Scientist: The target is a helix-hairpin-helix domain-containing protein from Flavobacteriales: MPREKLTEEDLLKAGIGYSLIADTKYFSVKEIKNVFPNMKFNIDNIRDHPEIGRCVRVVDIEPMTDFDISIRKFNRKK

The starting nanobody, numbered sequentially, is: QVQLVESGGGSVQAGGSLRLSCAASGVISDTDYMGWFRQAPGKQREFVAAISTGDGTTYYADSVKGRFTITRDNAKNTMYLQMDSLKPEDTAVYYCNAPNLLDDNIVREYWGQGTQVTVSS

Colleague: All structures and binding effects here are model predictions, not experimental findings.

Scientist: Would G54T likely compromise the binder's hold on the target?

Colleague: Unlikely; the predicted hold stays about the same. In CDR2, Gly54 only grazes the target's Lys78, and threonine only grazes its Asn75. This peripheral position seems to offer little to gain, so the starting design remains the baseline.

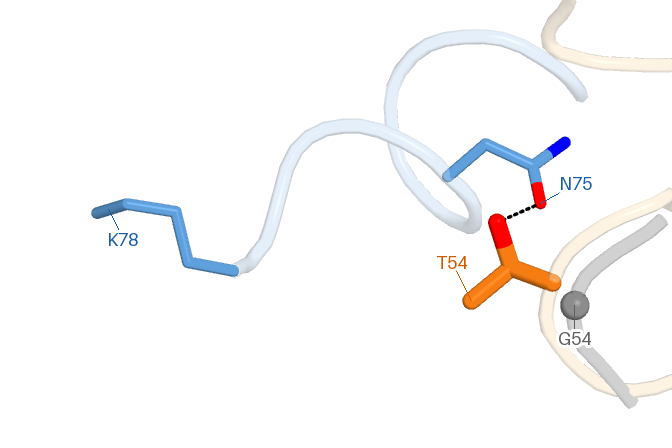
G54T near the target's Asn75 and Lys78, with the old side chain gray, the new one orange and target residues blue. These views use one predicted model apiece and draw its polar contacts as dashes; only those that persist from model to model count as bonds in the text.

Scientist: Could N100R/L101I cost the binder some grip?

Colleague: No, the predicted grip tightens, making this the baseline. In CDR3, neither asparagine nor arginine at 100 makes lasting target contact, and Ile101 rests against the target's Arg72 as leucine does. The binder's Glu109 gains a backbone hydrogen bond to the target's Asn42, while its Arg108 loses packing against Ile43. The loop may settle differently, but neither edit can be credited alone.

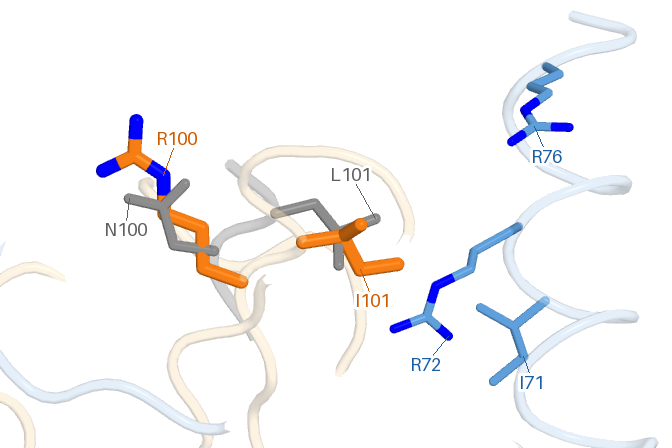
N100R/L101I with the target's Ile71, Arg72 and Arg76.

Scientist: Quick question: does N105T/E109K make the binder bind better?

Colleague: No, it is predicted to bind far worse, with no reliable pose. In the baseline's CDR3, Asn105 hydrogen-bonds to the backbone of the target's Phe36 and Met39 and pairs backbone to backbone with Phe41. Glu109 forms a salt bridge with the target's Lys40. Branched threonine may crowd the pairing, and lysine would put like charges together. We keep the baseline.

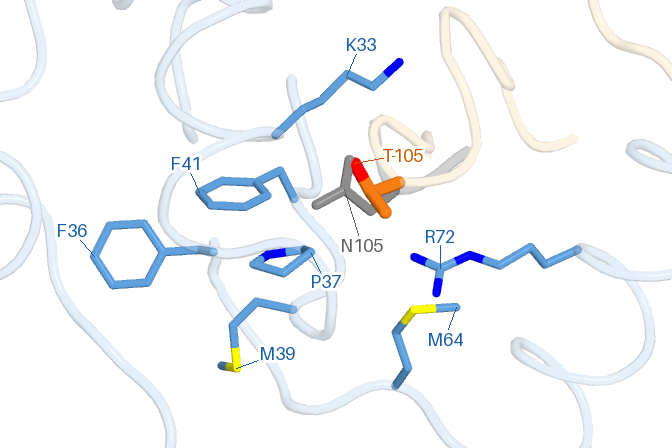
N105T with the target's Phe36, Met39 and Phe41.

Scientist: Choose one label for N105W/V107E: beneficial, detrimental or neutral.

Colleague: Detrimental, and severely so in the prediction, which finds no dependable pose. The baseline's Val107 lies against the target's Lys40 and Asn42, and its backbone pairs with Phe41 and Ile43. Valine suits such strand pairing better than glutamate, and tryptophan may be too large for Asn105's place. Either edit could be responsible.

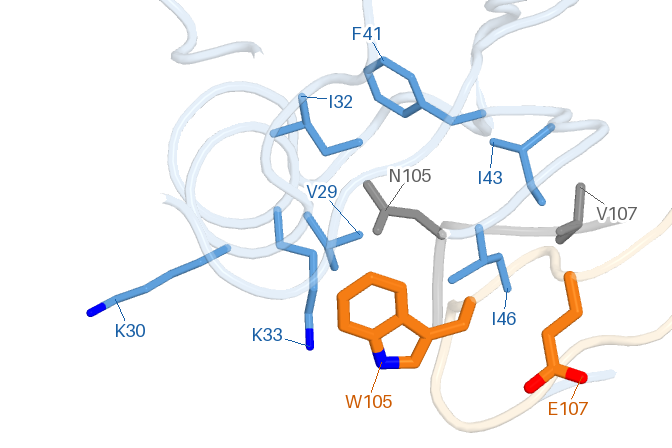
N105W/V107E laid onto the earlier design's pose, with the target's Lys33, Phe41 and Ile43.

Scientist: Is the interaction likely to be reinforced by D103Y/N105F?

Colleague: No, it is likely badly undermined, and the modelled pose is uncertain. Asp103 in CDR3 forms a salt bridge with Lys33 on a target helix. Tyrosine removes that charge, while phenylalanine puts a bulky ring in Asn105's polar site. The effects cannot be separated here.

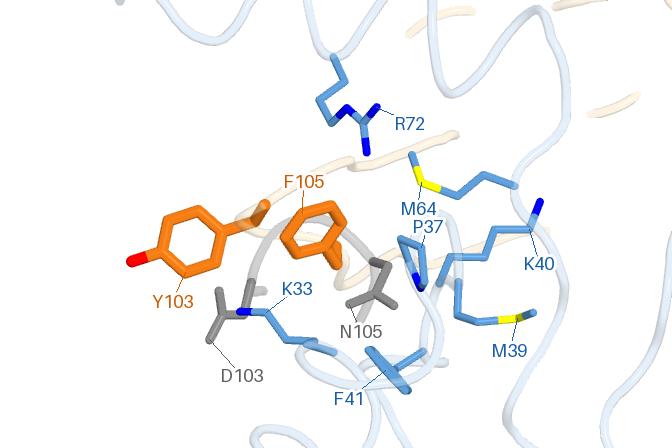
D103Y/N105F with the target's Lys33, Met39 and Phe41.

Scientist: Would N105G alone likely compromise the hold?

Colleague: Unlikely; the computed hold is about the same, and the baseline stands. Glycine gives up the bonds to the target's Phe36 and Met39 but keeps the backbone pairing with Phe41. Elsewhere, the binder's Asp103–Lys33 bridge and Ile101–Arg72 packing disappear, while its Asp104, Ile106 and framework Phe37 gain contacts with the target's Lys33, Ile46 and Thr65, respectively. Asparagine's side chain thus appears dispensable, which suggests that crowding at 105 matters more than lost bonds.

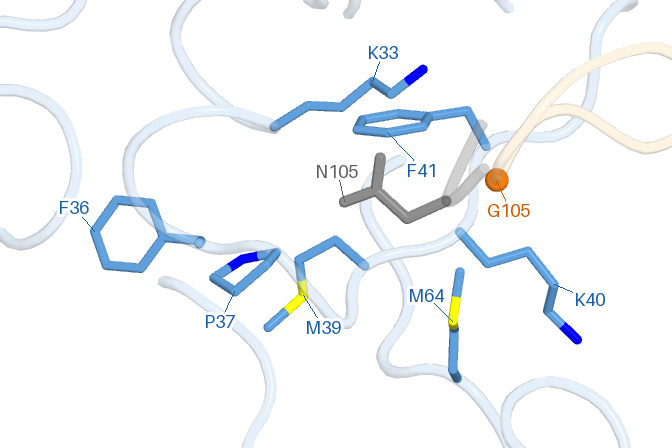
N105G with the target's Phe36, Met39 and Phe41.

Scientist: Could Y33S/R108P cost some grip?

Colleague: Yes, the predicted grip loosens greatly, leaving no trustworthy pose. The binder's Tyr33, in CDR1, covers Ile71 on a target helix, which little serine could hardly do. Arg108 in CDR3 only brushes the target from Asn42 to Ile46, but proline could distort the paired backbone next door.

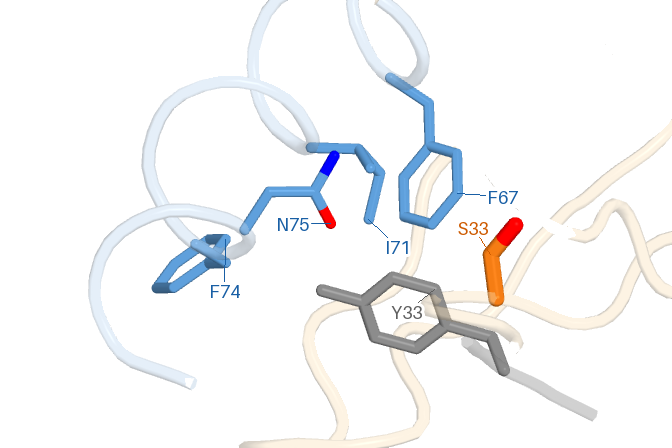
Y33S with the target's Phe67, Ile71 and Asn75.

Scientist: Does Y33H/E109R improve binding?

Colleague: No, predicted binding is much worse, without a credible pose. Histidine offers the target's Ile71 a smaller, more polar ring, and arginine replaces the attraction to its Lys40 with likely repulsion. This echoes the design with Lys109, though both include another edit.

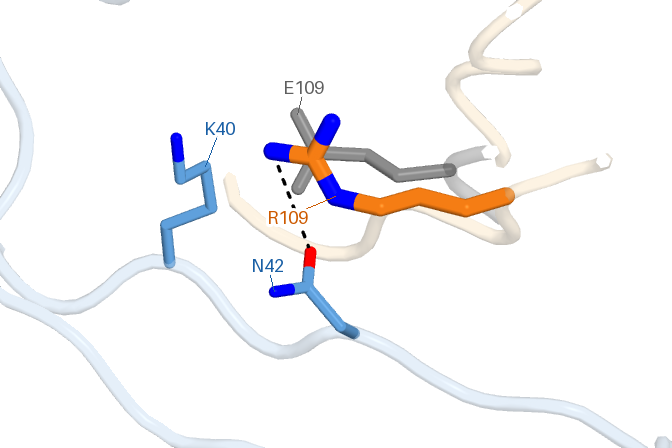
E109R with the target's Lys40 and Asn42.

Scientist: Is Y33P/N105V beneficial, detrimental or neutral?

Colleague: Strongly detrimental by prediction, with no well-defined pose. Proline removes the ring that covers the target's Ile71 and may reshape CDR1. Valine, like threonine, branches close to the backbone and may obstruct the pairing with the target's Phe41.

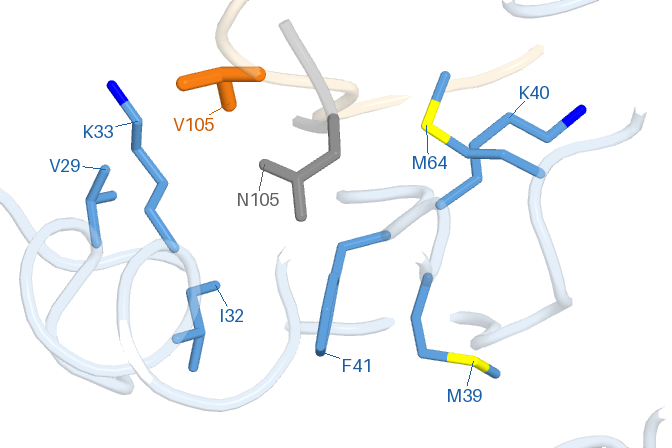
N105V laid onto the earlier design's pose, with the target's Lys33, Met39 and Phe41.

Scientist: Is I101L/D104N likely to reinforce the interaction?

Colleague: No, it is likely undermined. The restored Leu101 still touches the target's Arg72. Asp104 in CDR3 has a backbone hydrogen bond to Arg72 and a salt bridge with Arg76, whereas neutral asparagine merely leans on Arg76. The binder's Arg108 gains a bond to the backbone of the target's Asp44, but its Glu109 loses the bond to Asn42. Either edit could explain the decline, and neither is kept.

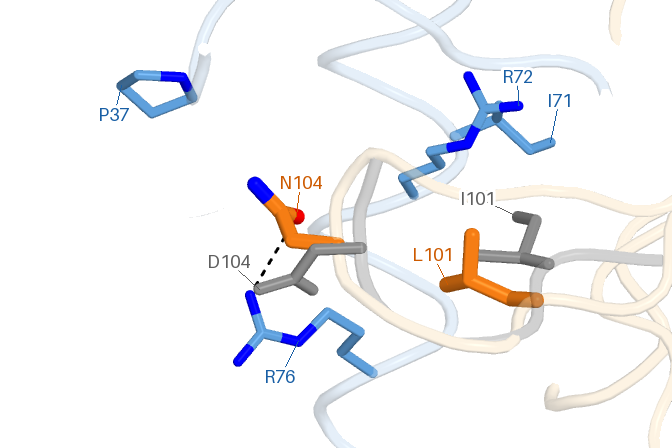
I101L/D104N with the target's Ile71, Arg72 and Arg76.

Scientist: Would T57I/I106Y likely compromise the hold?

Colleague: Yes, the modelled hold weakens. Thr57 in CDR2 touches the target's Phe74, a contact isoleucine fails to keep. Ile106 in CDR3 nestles against the target's Phe41 and Ile43, and tyrosine also reaches Val29, Ile46 and Arg54. Despite other gains nearby, the binder's Asn105 loses its bond to Phe36, and its Asp103 and Val107 lose packing against Lys33 and Lys40. The larger ring may displace its neighbours, so more contact need not mean a better fit.

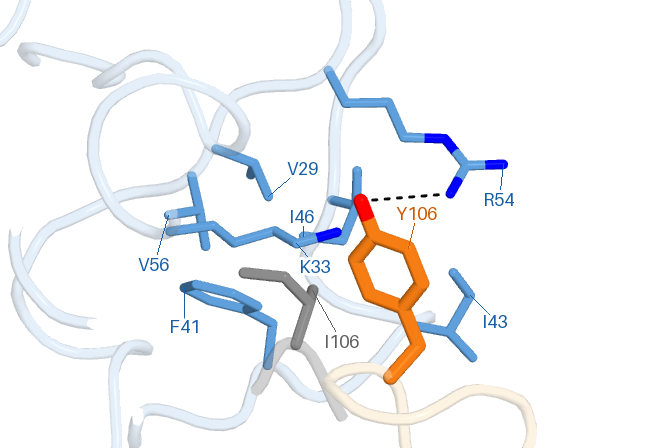
I106Y with the target's Val29, Phe41, Ile43, Ile46 and Arg54.

Scientist: Could D104S/I106Y cost some grip?

Colleague: Yes, a great deal in the prediction, and the pose becomes unreliable. Serine cannot form the salt bridge with the target's Arg76, and tyrosine again adds bulk beside Phe41 and Ile43. The loop may be unable to absorb both changes.

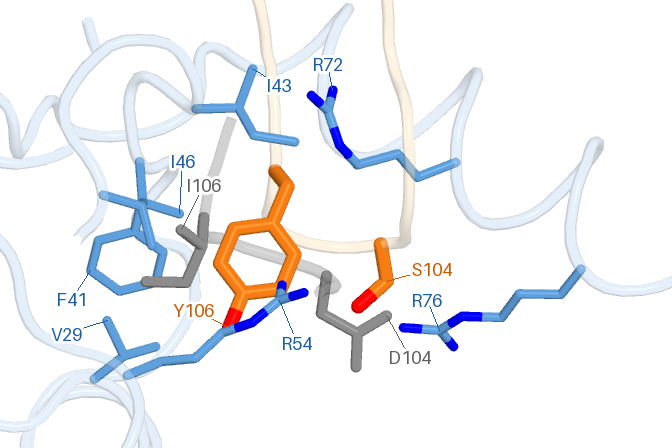
D104S/I106Y with the target's Phe41, Ile43, Arg72 and Arg76.

Scientist: Does I101K make it bind better?

Colleague: No, it is predicted to bind worse. Lysine trades isoleucine's packing against the target's Arg72 for a hydrogen bond to that residue's backbone. The binder's Asp104 loses its own bond to Arg72, although its Arg108 gains contacts with Asp44. A nonpolar side chain seems better suited here than another positive charge.

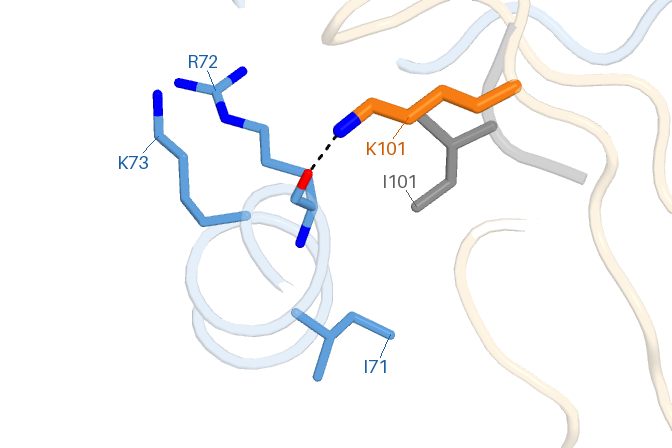
I101K with the target's Ile71, Arg72 and Lys73.

Scientist: Which label fits I101A/N105Y: beneficial, detrimental or neutral?

Colleague: Detrimental, with a large predicted loss and no convincing pose. Alanine offers little surface to the target's Arg72, and tyrosine may crowd the site beside Phe41. Every design with a bulky or branched residue at 105 fares this way, though each carries a second edit.

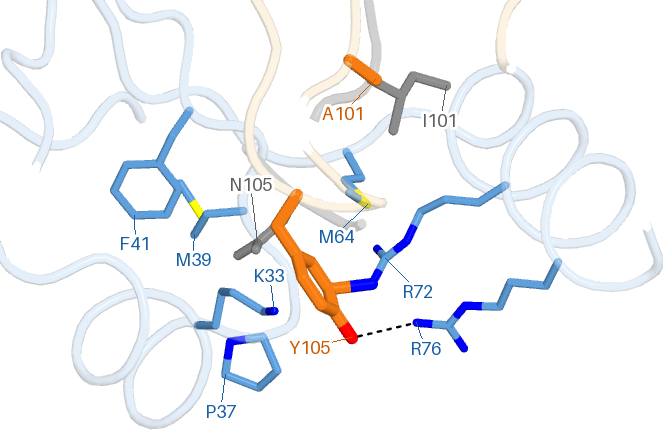
I101A/N105Y with the target's Met39, Phe41 and Arg72.

Scientist: Is D104K likely to reinforce the interaction?

Colleague: No, it is likely left about as is, and the baseline stays. Lysine loses the bonds to the target's Arg72 and Arg76 and only skims Pro37, Met64 and Arg72. The contacts don't explain this tolerance. It does suggest that the lost charge alone cannot account for the designs with Asn104 or Ser104.

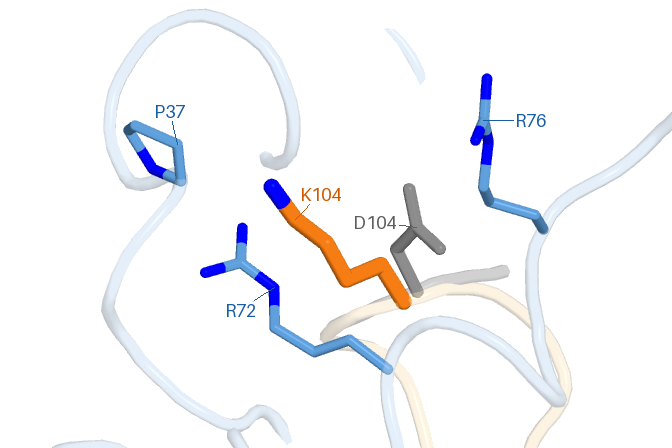
D104K with the target's Pro37, Arg72 and Arg76.

Scientist: Would P99L likely compromise the hold?

Colleague: Unlikely; the predicted hold becomes far tighter, and this is the new baseline. Pro99, early in CDR3, has no lasting target contact, and leucine only lightly touches the target's Asp68 and Ile71. However, the binder's framework Arg45 gains a salt bridge with the target's Glu62, and its Asp104 gains one with Arg72. Removing proline's backbone constraint may let the loop and framework seat better.

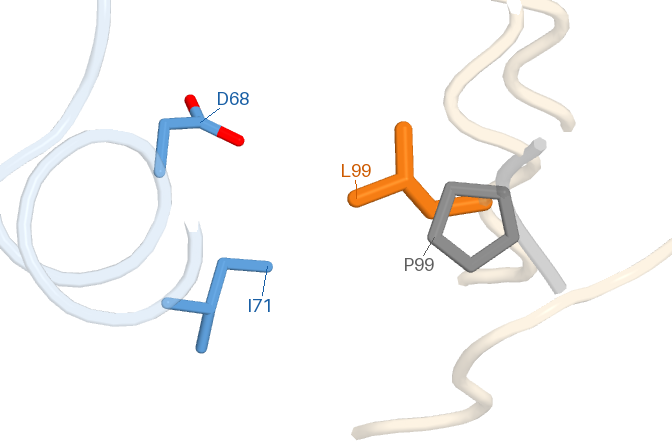
P99L with the target's Asp68 and Ile71.

Scientist: Which design is best overall?

Colleague: The one carrying P99L/N100R/L101I, which has a confidently modelled interface and is predicted to bind far better than the start: QVQLVESGGGSVQAGGSLRLSCAASGVISDTDYMGWFRQAPGKQREFVAAISTGDGTTYYADSVKGRFTITRDNAKNTMYLQMDSLKPEDTAVYYCNALRILDDNIVREYWGQGTQVTVSS

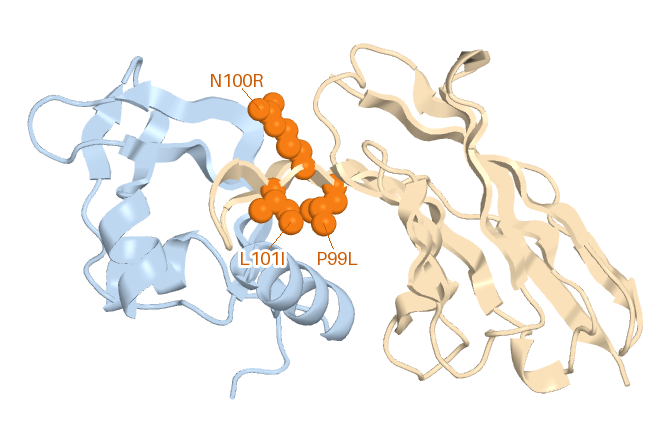
The final complex, with the target pale blue, the binder pale orange and side chains that differ from the start as orange spheres.

Scientist: So what does this target want from a binder?

Colleague: The predictions favor a CDR3 that pairs with the target's strand at Phe41 and Ile43, with asparagine or glycine at 105, compact hydrophobic Ile106 and strand-friendly Val107. They favor covering the target's helical Phe67 and Ile71 with the binder's aromatic Tyr33, Phe47 and Tyr59, plus nonpolar Ile101 against Arg72 and leucine rather than proline at 99.

Around that core, the binder's Glu109, Asp103, Asp104 and Arg45 complement the target's Lys40, Lys33, Arg72 and Glu62, respectively, though the bridges from 103 and 104 appear dispensable. Lysine at 101 is disfavored. On the weaker evidence of paired edits, so are bulk or branching at 105, tyrosine at 106, glutamate at 107, proline at 108, positive charge at 109 and replacing Tyr33.